Designing a nanobody against chemosensory protein 12

The target is chemosensory protein 12 from Papilionoidea: MVFLSLVLAMLIPTALSYDAAYDKVDANKVLADDALFRSYVDCFLDRKPCTADFSEEFKKILPEVIKEACAKCSEPQKKNVRKIVKALYEKYPDDAIKFADKYDPKRDYESAFAAFVAEE

The starting nanobody, numbered sequentially along its chain: DVQLVESGGGLVQPGGSLRLSCAASGFTSPAFYMGWFRQAPGKEREFIGTIDVFGTTTWYAVSEKGRFTISRDNSKNTLYLQMNSLRPEDTAVYYCARVFRTSSDIIEDYWGQGTLVTVSS

Predicted starting complex, target first:
């Protein structure tokens, strides 16, 4: 069945990682600019409009990133997420709690996510 | 087996210092927060403070600020409570706990067995 074989070949799964364009947001620049970092946090917590680069897109994937401990993140994206989360806890510790209240209110994912972010 | 084991309690004179330790073992995943609590005889268990998974940010009950310091050593899976300028009202059983924090609550997941601190002349 040549036709069926060709159809099955065209159903090859796409990559399961998030859009590589998101890597263009430089995590180091975001963390060096407190106003920019604050703008992302306020967007994700629904305090202010999402105006920074890819902030709407990041907000849409955040529930899945937290639920799955970044399972669909590329290796560069995983490193960026760990760096950002560590900075959130350091610079805005009360907002880190509010973040968990919004995105993981029952703390169902906290242990697995903590293991992920504690990795180097 | 999951265990939290406190140590370092004992008898100390007013004005003295003690460092308590809490050894954690058997956990498959960390929690973002560990905490210290105490229970004086005839009183409810009282919150002292928490520390995050990174060891960088601590929260203290307002009444304890300045006298008590929480730290952790992740290489030893050990949580510490440094207590200075101890007073007789600090006499209590001291507990460590693995906790979750919300905007309104601290929810305790696992408790240690406690270590007794007695502050008396």

All structures, and all verdicts on whether an edit helps, harms or preserves binding, are computed rather than measured.

What happens with proline in place of the binder's Thr57 and tyrosine in place of its Arg101? The pair is disfavored by the calculation, so the starting sequence remains the working design. Thr57 hydrogen-bonds to the backbone of target Tyr89, while Arg101 rests against target Ile97. Proline cannot donate that bond, which may matter, but the variant has no reliable modelled pose to check.

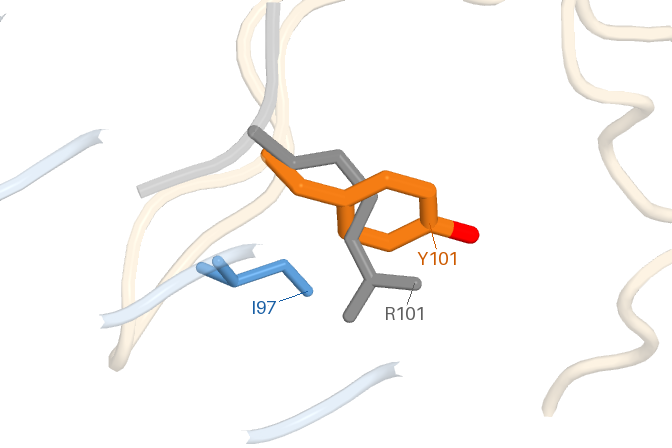
Tyrosine in place of Arg101 near target Ile97, with the old side chain gray, the new orange and the target blue. The close-ups each come from a single predicted structure, whose polar contacts are dashed; the description keeps to bonds found in a majority of the models.

How does tyrosine in place of Arg101 fare alongside aspartate in place of Ser104? The calculation strongly disfavors it and cannot place the nanobody with confidence. Binder Ser104 has no stable contact to lose. Suspicion falls on the rigid tyrosine ring shared with the previous trial, though neither trial isolates it.

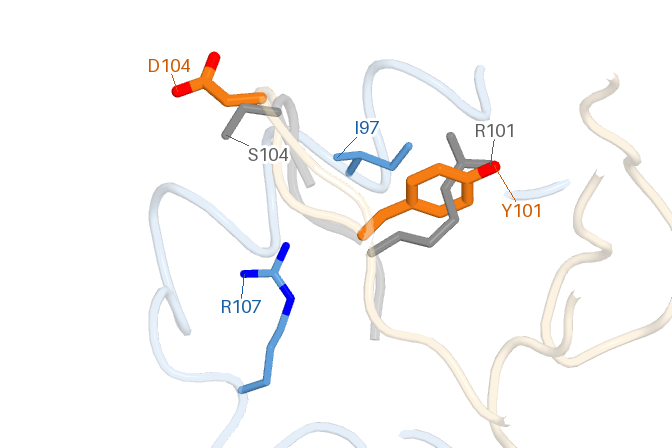
Tyrosine in place of Arg101 and aspartate in place of Ser104, with target Ile97 and Arg107.

What about valine in place of Pro30 and leucine in place of Val53? This pair is favored and becomes the working design. Valine keeps proline's contacts with target Ala114 and Ala115, while the longer leucine reaches target Ala114 and Ala118 from a previously unengaged position. Binder Phe32 also gains target Val85. Better coverage of this nonpolar surface plausibly outweighs two losses: binder Ser29 leaves target Ser111, and binder Thr57 gives up its hydrogen bond.

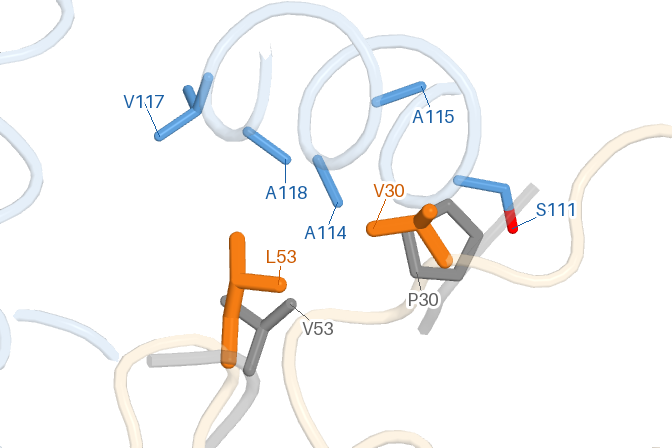
Valine in place of Pro30 and leucine in place of Val53, with target Ala114, Ala115 and Ala118.

What follows from asparagine in place of Val30 and tyrosine in place of Leu53? The edits are heavily disfavored, leaving no trustworthy pose. Both outgoing side chains lie against target alanines, whose methyl groups offer no hydrogen-bond partner. A polar amide or a bulky phenol may suit that surface poorly.

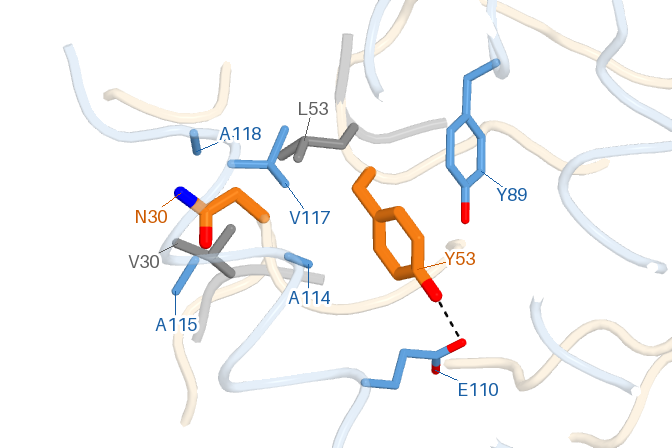
Asparagine in place of Val30 and tyrosine in place of Leu53, with target Ala114, Ala115 and Ala118.

How does the binder respond to arginine in place of both Phe32 and Ser103? The calculation disfavors this by a wide margin, and the pose is uncertain. Phe32 nestles among target Val85, Tyr89, Glu110, Phe113, Ala114 and Val117, a largely hydrophobic site where burying a charge is probably costly. Ser103 hydrogen-bonds to target Asp101 through both backbone and side chain, a close fit that arginine may spoil despite its complementary charge.

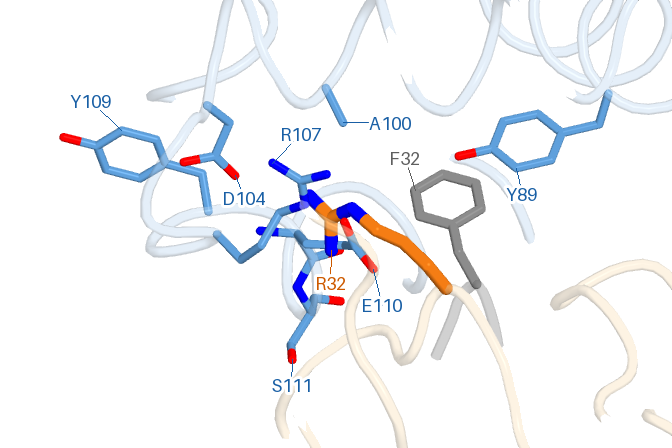
Arginine in place of Phe32, overlaid on the earlier pose, with target Tyr89, Arg107 and Glu110.

What is the effect of leucine in place of Arg101 and glycine in place of Asp105? The calculation is essentially indifferent, and the working design stays. Leucine preserves both the packing against target Ile97 and the backbone hydrogen bond to target Arg107, suggesting that arginine's charge is dispensable here. Binder position 105 makes no lasting contact either way.

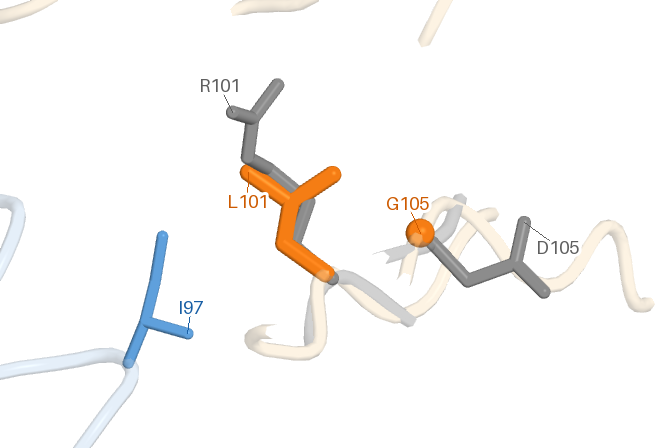
Leucine in place of Arg101 and glycine in place of Asp105, with target Ile97.

What comes of glutamate in place of Phe54 and glutamine in place of Trp59? They are strongly disfavored, and no dependable complex emerges. Phe54 lies against target Val85, Lys86, Tyr89 and Val117, whereas Trp59 only grazes target Pro93. Putting a carboxylate in the mostly nonpolar surroundings of Phe54 seems the likelier problem.

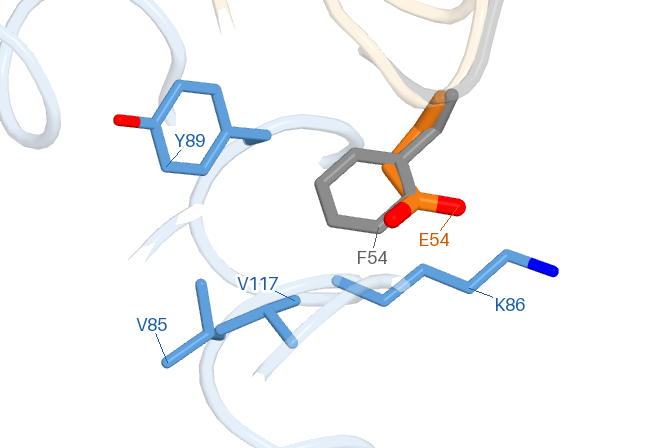
Glutamate in place of Phe54, overlaid on the earlier pose, with target Val85, Lys86, Tyr89 and Val117.

How do isoleucine in place of Val30 and threonine in place of Phe32 perform? The calculation disfavors them. Isoleucine loses hold of the target alanines, and threonine meets only target Ser111. Binder Asp52 and Leu53 gain contacts, but binder Phe54, Arg98 and Phe100 lose target Lys86, Ser111 and Glu110, respectively. The interface appears to shift, perhaps for want of its central ring.

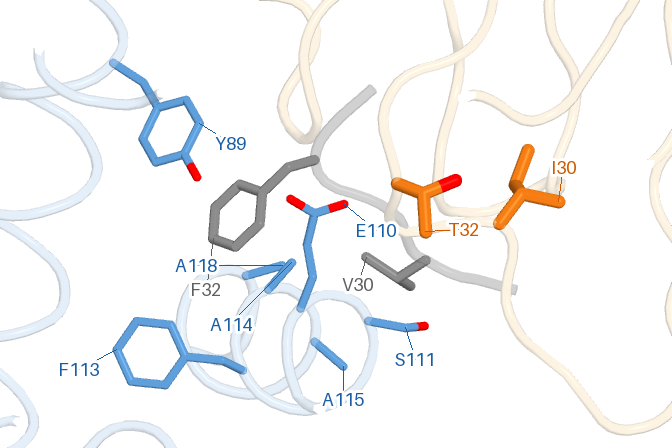
Isoleucine in place of Val30 and threonine in place of Phe32, with target Ser111, Ala114 and Ala115.

And methionine in place of Phe54, with histidine in place of Ser103? This trial is sharply disfavored and yields no convincing pose. Methionine is hydrophobic but lacks a flat face to set against target Tyr89, and histidine may be too large to reproduce serine's bonds to target Asp101. Either could be responsible.

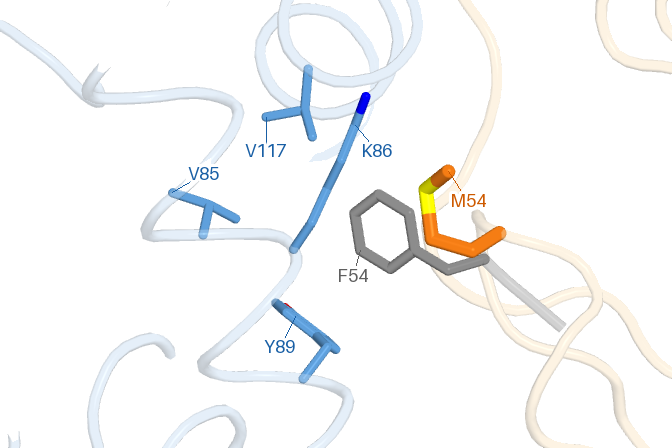
Methionine in place of Phe54, with target Val85, Lys86, Tyr89 and Val117.

Where does tyrosine in place of Phe54 lead, together with aspartate in place of Thr102? It leads to a strongly disfavored design whose placement is unresolved. Tyrosine adds a hydroxyl that may go unsatisfied near the target valines. Thr102 lightly brushes target Ile97, Asp101 and Arg107, so an acid there could be repelled by Asp101.

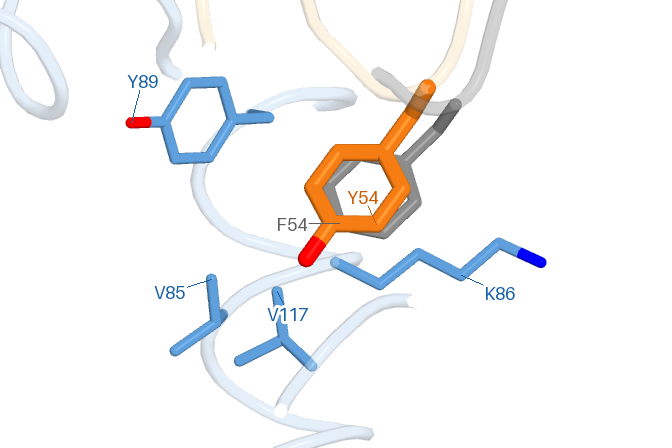
Tyrosine in place of Phe54, with target Val85, Lys86, Tyr89 and Val117.

What of tryptophan in place of Phe32 and isoleucine in place of Phe54? The combination is disfavored. Tryptophan keeps all of Phe32's partners, but isoleucine retains only target Lys86. Binder Leu53 picks up target Val117, while binder Thr57 leaves target Pro93. Thinner packing at position 54 is a plausible cause.

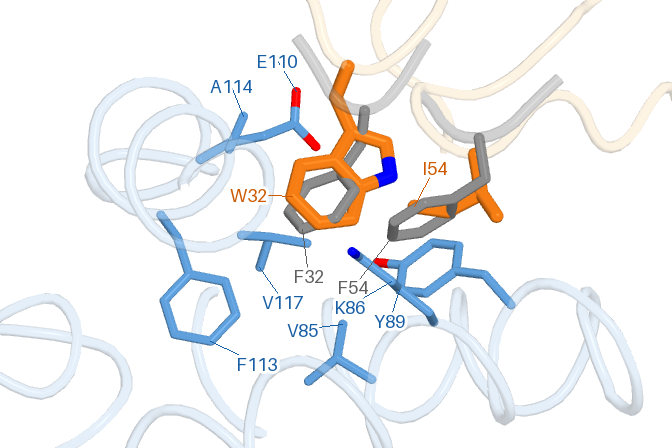
Tryptophan in place of Phe32 and isoleucine in place of Phe54, with target Lys86, Tyr89 and Phe113.

How does the calculation treat glycine in place of Phe54 and isoleucine in place of Phe100? It disfavors them greatly and settles on no clear pose. Glycine removes the side chain that covers target Tyr89 and Val117, and branched isoleucine may not lie along target Arg107 and Glu110 as the Phe100 ring does.

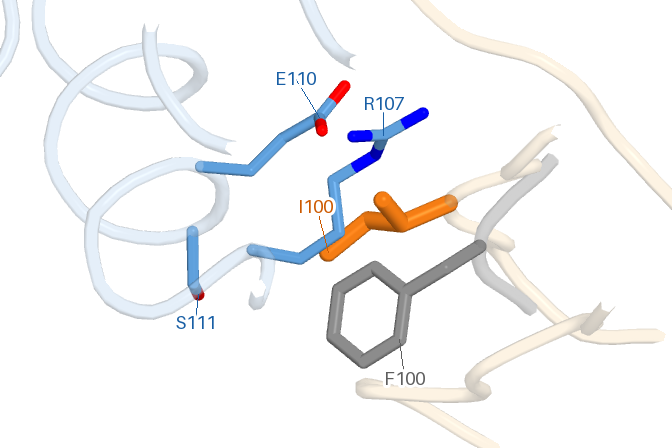
Isoleucine in place of Phe100, with target Arg107, Glu110 and Ser111.

What results from phenylalanine in place of Arg98 and arginine in place of Ser103? The variant is heavily disfavored, with no credible docking arrangement. Phenylalanine cannot supply Arg98's hydrogen bond to target Ser111, and a long arginine may again crowd the approach to target Asp101.

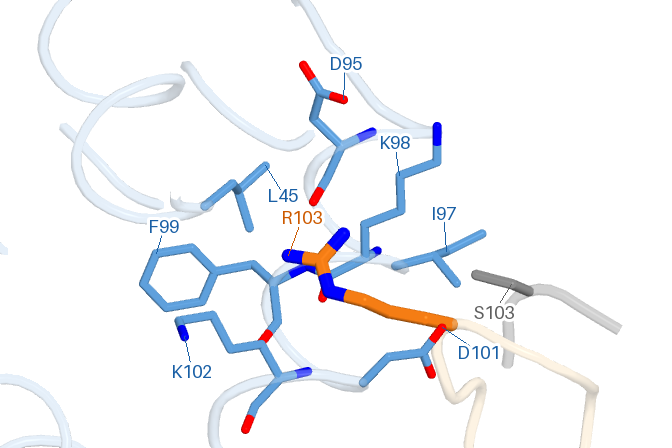
Arginine in place of Ser103, overlaid on the earlier pose, with target Ile97, Lys98 and Asp101.

How about glutamine in place of Thr28 and aspartate in place of Phe100? The calculation strongly disfavors the pair, and its geometry remains in doubt. Thr28 merely skims target Ser111. The aspartate probably matters more, since it removes a packing surface and brings negative charge near target Glu110.

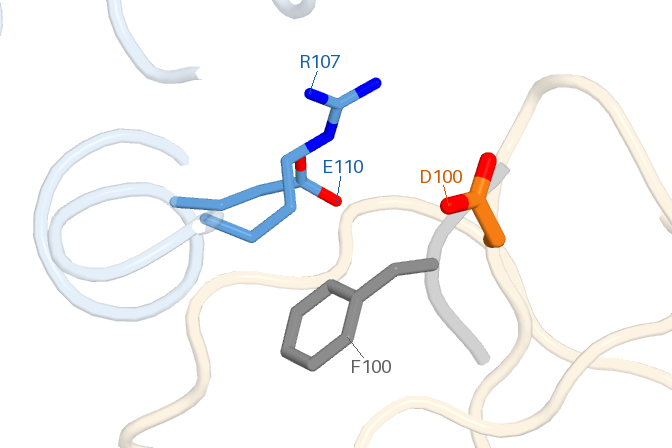
Aspartate in place of Phe100, overlaid on the earlier pose, with target Arg107 and Glu110.

What do asparagine in place of Tyr33 and isoleucine in place of Arg101 do? They are disfavored by a large margin, without a reliable pose. Leucine's earlier tolerance at position 101 points toward the loss of Tyr33's ring against target Tyr89, although isoleucine branches nearer the backbone and could also disturb its loop.

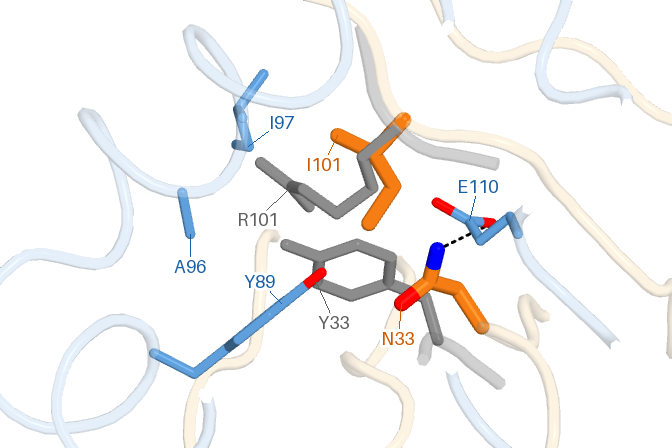
Asparagine in place of Tyr33 and isoleucine in place of Arg101, with target Tyr89 and Ile97.

What happens with tyrosine in place of both Val30 and Val99? The result is sharply disfavored and cannot be positioned with confidence. Val30 sits directly against target Ala114 and Ala115, where a large ring may not fit. Val99 has only glancing contact with target Glu110, but extra bulk could reshape its loop.

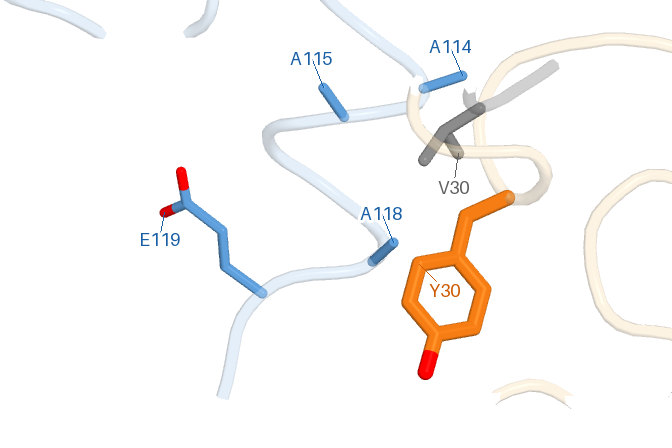
Tyrosine in place of Val30, overlaid on the earlier pose, with target Ala114, Ala115 and Ala118.

How do phenylalanine in place of Tyr33 and tyrosine in place of Thr57 fare? The calculation strongly disfavors them. Yet phenylalanine keeps target Tyr89 and adds target Ile97, while the new tyrosine still rests on target Pro93. The contacts do not explain this outcome.

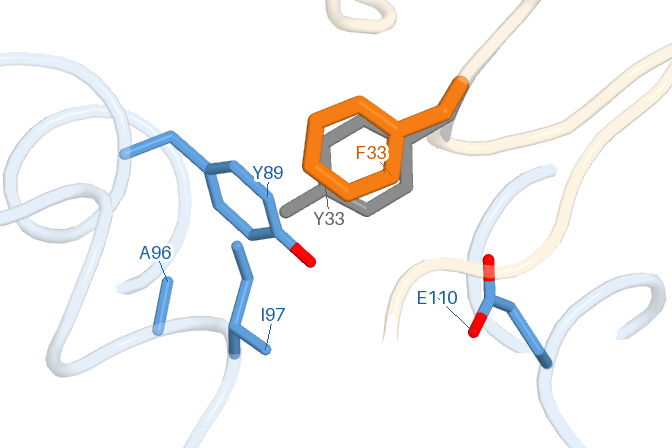
Phenylalanine in place of Tyr33, with target Tyr89, Ala96, Ile97 and Glu110.

What about serine in place of Ala31 and asparagine in place of Thr57? Favored by the calculation, both edits enter the working design. Asparagine stays against target Pro93 and adds hydrogen bonds to the backbone of target Tyr89 and Glu90. Serine only brushes target Glu110 and Ala114, much as alanine brushes the latter. The amide's longer reach is the likelier explanation, though the trial does not separate the edits.

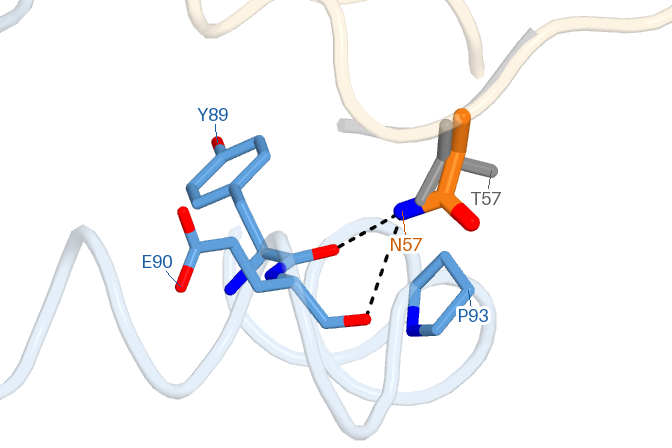
Asparagine in place of Thr57, with target Tyr89, Glu90 and Pro93.

The best design overall, strongly favored over the start and with a confidently predicted interface, carries Val30, Ser31, Leu53 and Asn57: DVQLVESGGGLVQPGGSLRLSCAASGFTSVSFYMGWFRQAPGKEREFIGTIDLFGTNTWYAVSEKGRFTISRDNSKNTLYLQMNSLRPEDTAVYYCARVFRTSSDIIEDYWGQGTLVTVSS

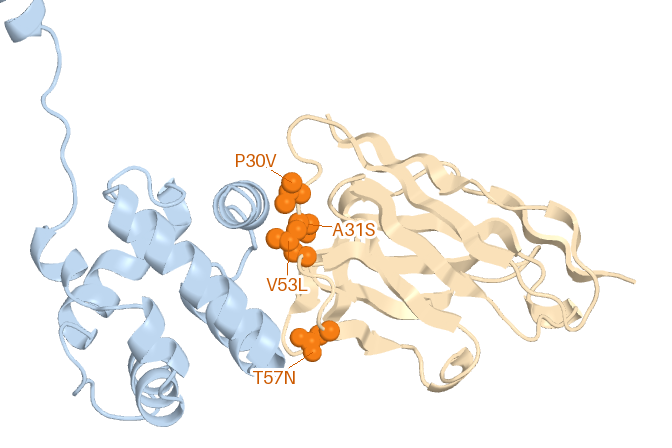
The final complex, with the target pale blue, the binder pale orange and side chains that differ from the start as orange spheres.

What does this target want from a binder? Because every trial pairs edits, preferences at single positions are inferences. The predictions favor an aromatic core, with binder Phe32 and Phe54 covering the patch around target Tyr89 and Val117. Binder Tyr33 supports it beside target Tyr89, and binder Phe100 lies along target Arg107 and Glu110. Moderately sized aliphatic side chains, the binder's Val30 and Leu53, suit the target's helical alanines.

Around that core, the predictions favor well-placed hydrogen bonds: binder Asn57 to the target backbone, binder Arg98 to target Ser111, and the small binder Ser103 to target Asp101. Binder position 101 appears to need packing against target Ile97 more than charge, accepting arginine or leucine. The predictions argue against replacing Phe54 even with similar residues, shrinking or charging the other core aromatics, and adding bulky side chains at binder positions 30 and 103.